Researcher: The target is the IrrE N-terminal-like domain-containing protein. The binder covers a patch where exposed strands, greasy in the middle and ringed by charge, meet a loop and parts of some helices. These are the starting sequences, the second being a 79-residue minibinder.

Target: MIRQRFILSKYDWNCMVYYAVDTYYTEEILDYMHSIGCDGNMLRTAYDNINSGNLNTGVTYSNFGTRETVMVIALTSSPKEFAKSWRHECGHMATHICQALGIDPYGEEIQYIGDDIVEKTWEYAKSLLCECDCCKNKVKHLIR

Starting binder: SDNLTPREKENLAFDATRRLKRLAMDPDSDVEEIKAVIDYLLDNPPSVTVAPLQKLVIRYAAPANPAAAAELLRHLARR

Backbone model:
Amino acid sequence: MIRQRFILSKYDWNCMVYYAVDTYYTEEILDYMHSIGCDGNMLRTAYDNINSGNLNTGVTYSNFGTRETVMVIALTSSPKEFAKSWRHECGHMATHICQALGIDPYGEEIQYIGDDIVEKTWEYAKSLLCECDCCKNKVKHLIR
Amino acid sequence: SDNLTPREKENLAFDATRRLKRLAMDPDSDVEEIKAVIDYLLDNPPSVTVAPLQKLVIRYAAPANPAAAAELLRHLARR
Repeated sequence: MIRQRFILSKYDWNCMVYYAVDTYYTEEILDYMHSIGCDGNMLRTAYDNINSGNLNTGVTYSNFGTRETVMVIALTSSPKEFAKSWRHECGHMATHICQALGIDPYGEEIQYIGDDIVEKTWEYAKSLLCECDCCKNKVKHLIR
Repeated sequence: SDNLTPREKENLAFDATRRLKRLAMDPDSDVEEIKAVIDYLLDNPPSVTVAPLQKLVIRYAAPANPAAAAELLRHLARR
């Protein structure tokens, strides 16, 4: 699993991203989700998703009050499926930021929030968008 | 601090901002500890500027501990 944490400073938003997630990391991720206020049925739904062992899935949870997000991108069956999962979960984060801050989700700013998330996540995402030996080796060294 | 990679600096800023939110929301927090975290964020790149930290204090500390929030805003005004 690859772990990334960053701040969207314009929005005072703390972002945790987990890439290439399998079931081994379920407890760590749920502990983090709980630490940012996820509980009850929402935490059980996240457990069922993360611990399913299904490829090409993800979870995005945000605490609007504390401005904290966890984005979970499970193991994917191809670079194309990674691109879809990454885009999908980035879309959820951008929508959550708009909801919390009262930003019009039909305007242009949600697109710029999406651009900022892409900029922050590109360092790791670019290596998962490719199956060449160089990128596979880089991903292997990033996984802890 | 100049020995740290951009990623290591971002990880430390993330951890400090998360800690600041937790301390600010806790009415039993030591205001001097909150000041120390604020000073760390201001002094260490990629540093947060004063204005975002003022907003954070108003958002999280003022509801939980108005007296601490007032002291923190005075502290930020001196920076």

What holds the two together?

Modeller: Mostly the binder's helix 1, with help from helix 3. Binder F14 sits in the middle, against the target's R5, F6, I7, N14, C15 and M16. Around it, binder R7 and E10 pair with the target's E123 and K120, D15 pairs with R5, and R18 and R22 pair with E68. From helix 3, R59 pairs with the target's D12, while Y60 rests on T66. All of this, structures and binding effects alike, is computed and would need experiments to confirm it.

Researcher: Take N to K at position 11 with R to Y at position 59. N11 lies against the target's R5. How does that design fare?

Modeller: It is predicted to bind far more weakly, so the starting binder remains the incumbent. K11 still lies against R5, but Y59 keeps only its contact with the target's R67 and loses the salt bridge to D12. The R7–E123 and E10–K120 pairs disappear too. An uncharged tyrosine cannot replace arginine's charge, and K11 adds positive charge beside R5; either could contribute, and the pair cannot be separated.

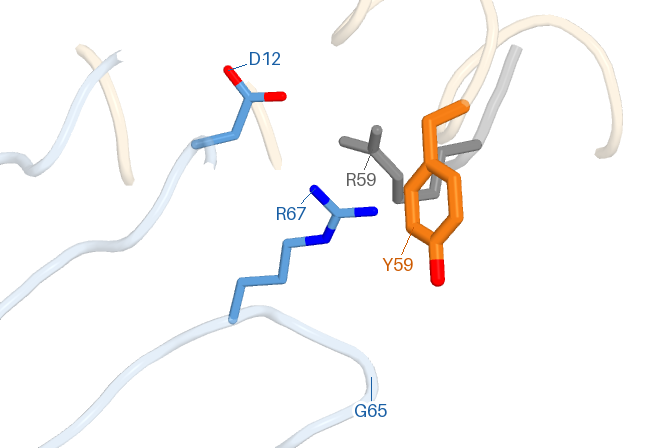
R59Y on the binder, with the old side chain in gray, the new one in orange and target residues D12, G65 and R67 in blue. In every panel, a dashed line is a polar contact in that particular model; the description keeps to bonds found in a majority of the models.

Researcher: Next, F to H at position 14, in the middle of helix 1.

Modeller: Predicted binding is far weaker, and the incumbent stays. F14 touches six target residues, and its backbone also hydrogen-bonds to the target's N14. For H14 the model offers no pose to trust, so there are no new contacts to read. Histidine is more polar than phenylalanine, which probably suits the greasy F6 and I7 poorly.

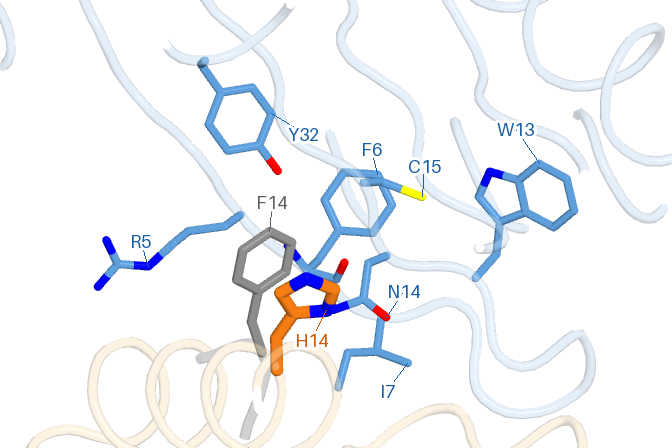
F14H laid onto the earlier design's pose, with target residues R5, F6, I7, W13, N14, C15 and Y32.

Researcher: What about T to N at position 17 together with L to R at position 56? One is on helix 1, the other on helix 3.

Modeller: This design is predicted to bind more tightly and becomes the incumbent. T17 has only slight contact with the target's I7 and N14, whereas N17 rests on I7 and hydrogen-bonds to D12 and N14. L56 has no lasting contact; R56 forms a salt bridge with D12. Y60 also trades a hydrogen bond at G65 for one to D12. Added polar and charged partners for D12 plausibly help, though the two substitutions are not tested apart.

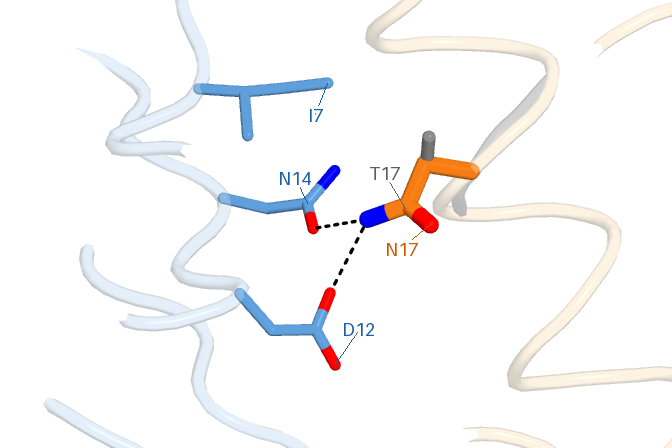
T17N on the binder, with target residues I7, D12 and N14.

Researcher: On that new background, does F to H at position 14 behave any differently?

Modeller: No, it is again predicted to bind far more weakly, and the incumbent stands. This time the model does place the binder, but in a different pose, where H14 rests on the target's L55 instead of the F14 site. The polar ring again seems a poor stand-in for phenylalanine.

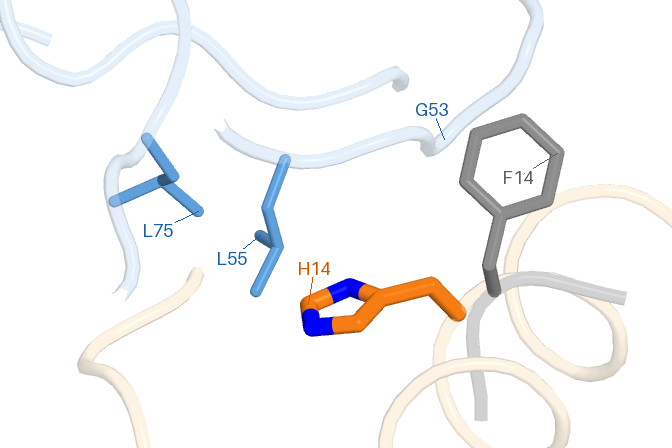
F14H, with the old binder laid onto the new pose and target residues G53, L55 and L75.

Researcher: Now D to G at position 15 with R to Q at position 18. D15 pairs with the target's R5; R18 pairs with E68 and hydrogen-bonds to S35.

Modeller: Far weaker binding is predicted, leaving the incumbent in place. Neither new residue has a reliably modelled position. Glycine has no side chain to meet R5, and glutamine lacks the charge that meets E68, so two salt bridges are probably forfeited. Which loss matters more is not clear from this design.

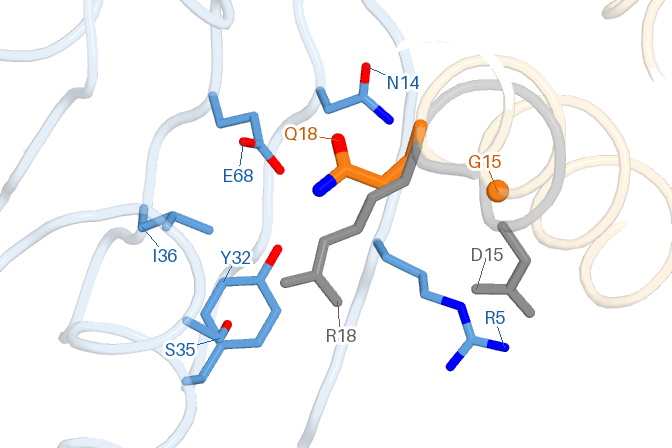
R18Q and D15G laid onto the earlier design's pose, with target residues R5, N14, Y32, S35, I36 and E68.

Researcher: A gentler-looking pair: E to D at position 10 and N to S at position 17.

Modeller: Gentle or not, the design is predicted to bind far more weakly, and the incumbent holds. E10 lies on the target's F6 and pairs with K120; N17 reaches I7, D12 and N14. No dependable pose shows what replaces those contacts. Both new side chains are shorter, so reach may be the problem, but the effects cannot be divided between them.

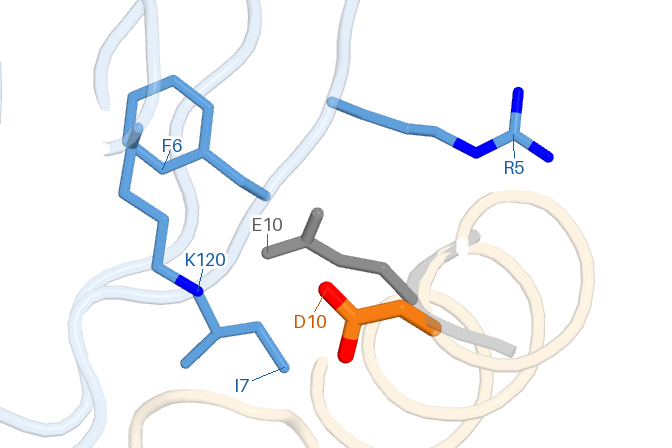
E10D laid onto the earlier design's pose, with target residues R5, F6, I7 and K120.

Researcher: Back to the middle of helix 1, with F to L at position 14.

Modeller: Predicted binding is about the same, so the incumbent is kept. The interface is not the same, though: in a different pose, L14 rests on the target's L55 and gives up the six-residue site of F14. Leucine is greasy enough to pair with L55, but this says little about whether it would fit where F14 sits.

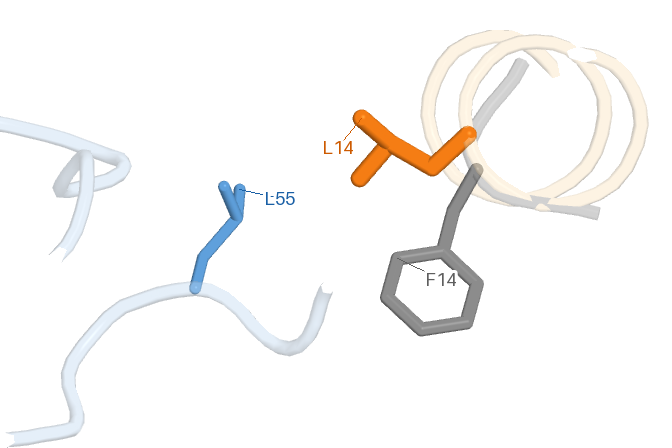
F14L, with the old binder laid onto the new pose and target residue L55.

Researcher: And R to D at position 7 with E to W at position 10, near the charged end of the patch?

Modeller: That design is predicted to bind far more weakly; the incumbent is unchanged. R7 pairs with the target's E123 and lies against Y124, while E10 pairs with K120. The new contacts are not modelled with confidence. D7 would set negative charge near E123, and W10 has no charge for K120, so both pairings are likely lost. The blame cannot be apportioned.

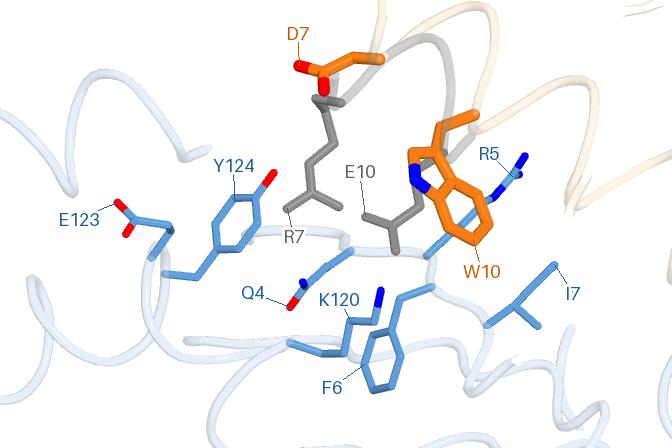
E10W and R7D on the binder, with target residues Q4, R5, F6, I7, K120, E123 and Y124.

Researcher: What does F to S at position 14 do?

Modeller: It is predicted to weaken binding greatly, and the incumbent remains. The binder again takes another pose, in which S14 hydrogen-bonds to the backbone of the target's G53. Serine is small and polar, so that one bond probably does not repay the broad contact F14 makes.

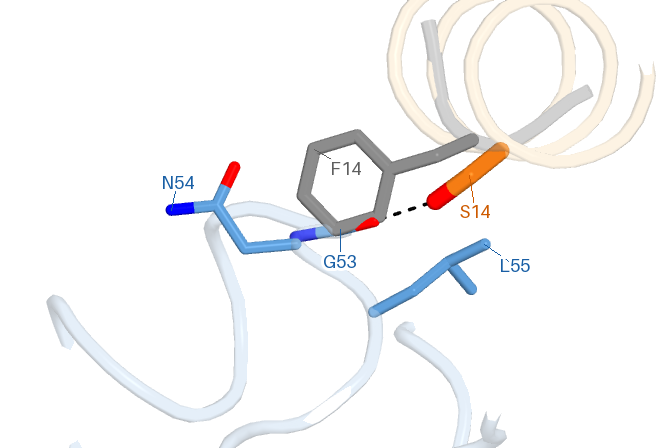
F14S, with the old binder laid onto the new pose and target residues G53, N54 and L55.

Researcher: Then Y to replace F at position 14, which keeps the aromatic ring.

Modeller: Even so, binding is predicted to be far weaker, and the incumbent stays. There is no trustworthy pose for Y14. Tyrosine is phenylalanine plus a hydroxyl, so the likely trouble is the added size or polarity in a site that F14 already fills.

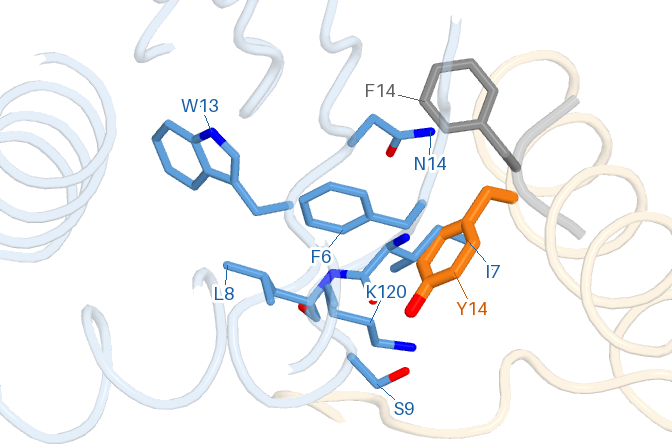
F14Y laid onto the earlier design's pose, with target residues F6, I7, L8, S9, W13, N14 and K120.

Researcher: D to L at position 15, this time alone?

Modeller: Much weaker binding is predicted, with no change of incumbent. D15 holds the target's R5 by a salt bridge; L15 has no lasting contact at all. Nearby, R7 loses E123, N11 loses R5 and K21 loses its salt bridge with D12. An uncharged, greasy side chain offers R5 nothing in exchange for the acid.

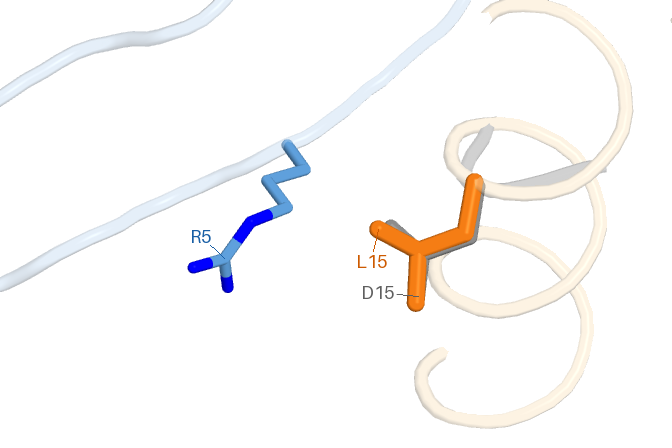
D15L on the binder, with target residue R5.

Researcher: Consider E to F at position 10 and N to W at position 11, two large aromatics side by side.

Modeller: The design is predicted to bind far more weakly, and the incumbent is retained. E10 contacts the target's F6 and pairs with K120, and N11 lies against R5. The aromatics have no clear modelled placement. F10 cannot pair with K120, and W11 is much bulkier than asparagine; either may hurt, and they are only seen together.

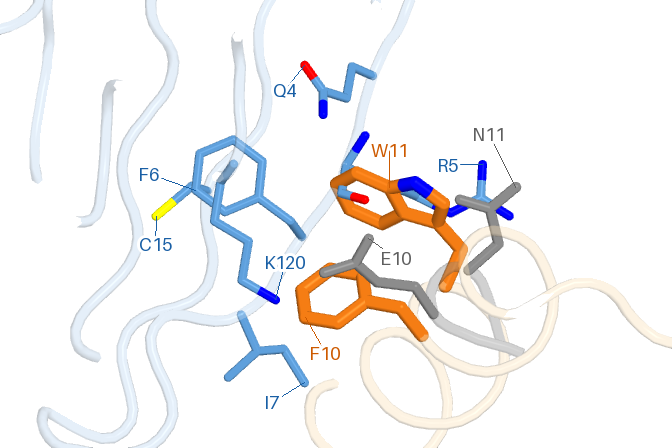
E10F and N11W laid onto the earlier design's pose, with target residues Q4, R5, F6, I7, C15 and K120.

Researcher: If L is too greasy at position 15, what of D to Q there?

Modeller: Predicted binding is still far weaker, so the incumbent stays put. Q15 has no confident placement. Glutamine is polar but neutral, which suggests that the negative charge facing the target's R5 is what counts, more than polarity alone.

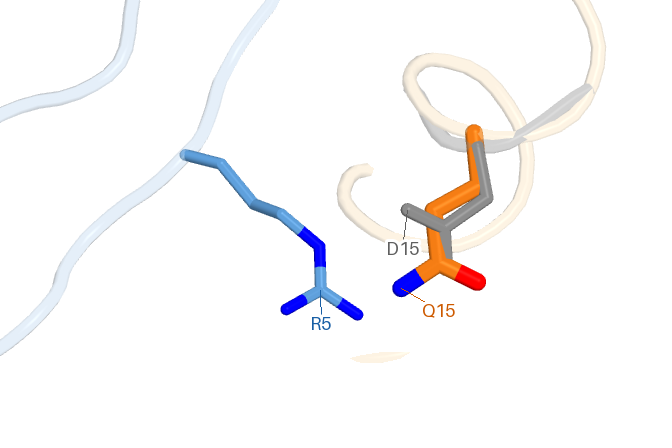
D15Q laid onto the earlier design's pose, with target residue R5.

Researcher: On helix 3, Y to R at position 60. Y60 hydrogen-bonds to the target's D12 and rests on T66.

Modeller: This one is predicted to bind more weakly, and the incumbent is not displaced. R60 makes neither contact and lies near the target's R67, as R56 now does. R59 loses its salt bridge with D12, and M25 its contact with T66. S47 gains a hydrogen bond to K120. Crowding positive charge around R67 is a plausible cause.

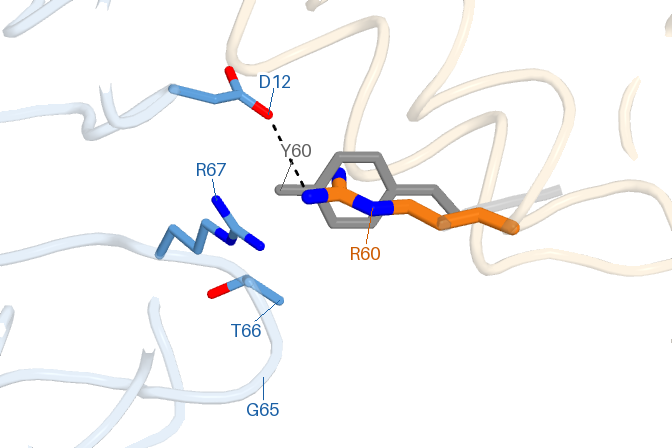
Y60R on the binder, with target residues D12, G65, T66 and R67.

Researcher: N to E at position 11 would put an acid against the target's R5.

Modeller: Yet predicted binding is about the same, and the incumbent is kept. E11 lies against R5 much as N11 does. Elsewhere, R7 swaps its salt bridge with E123 for a hydrogen bond to the backbone of R3 and comes near R144, and F14 loses I7. Any benefit of opposite charge at R5 may be offset by those changes.

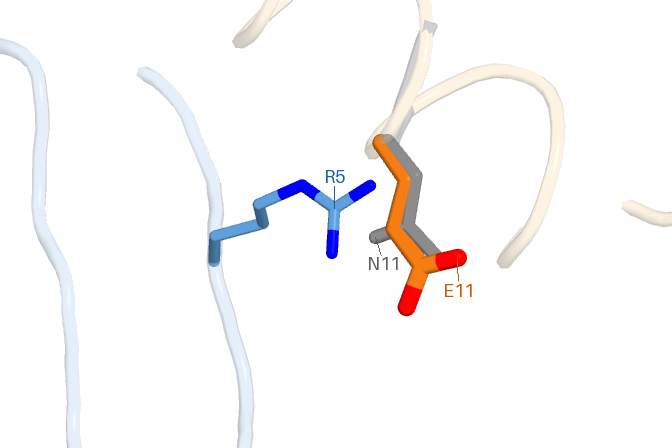
N11E on the binder, with target residue R5.

Researcher: And A to Q at position 13, on helix 1 at the rim of the contact?

Modeller: It is predicted to bind more tightly and is the new incumbent. The contacts hardly explain why: Q13, like A13, only grazes the target's I7. The one recorded gain is a hydrogen bond from R7 to the backbone of R5.

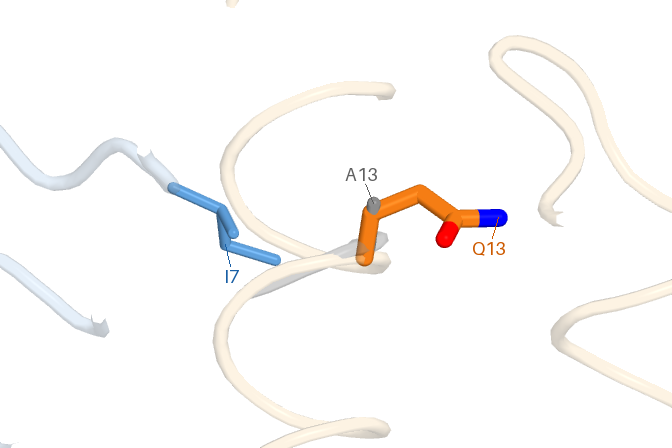
A13Q on the binder, with target residue I7.

Researcher: Which design stands as the overall best?

Modeller: That one, carrying T17N, L56R and A13Q. It is predicted to bind far more tightly than the starting binder.

Final binder: SDNLTPREKENLQFDANRRLKRLAMDPDSDVEEIKAVIDYLLDNPPSVTVAPLQKRVIRYAAPANPAAAAELLRHLARR

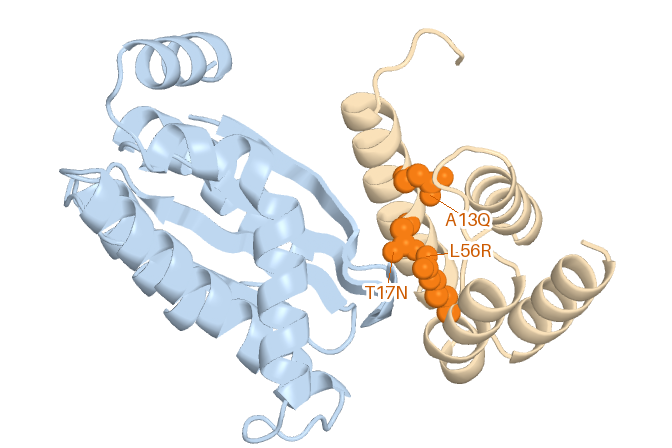
The whole final complex, with the target in pale blue, the binder in pale orange and the side chains that differ from the start as orange spheres.

Researcher: So what does this target want from a binder?

Modeller: The predictions favor a greasy center with matched charges around it. At position 14, phenylalanine suits the site around the target's F6 and I7; H, S and Y are all predicted to be far worse, and L holds level only in another pose. Position 15 wants an acid for R5, since L and Q each fail alone.

Elsewhere the evidence is less direct. Keeping R7 for E123, E10 for K120 and R18 for E68 looks wise, but those positions change only in pairs. Position 11 tolerates N or E, while K and W appear only in poor pairs. Around D12, N17 and R56 arrive together in a better design, and R59 adds a further salt bridge. Y60 is worth keeping, because arginine there is predicted to weaken binding beside R67. Q13 is favored without a clear reason.

What to avoid, then, is polarity at the center, neutral or greasy replacements for D15, and more positive charge near R67 without an acid to pair with it.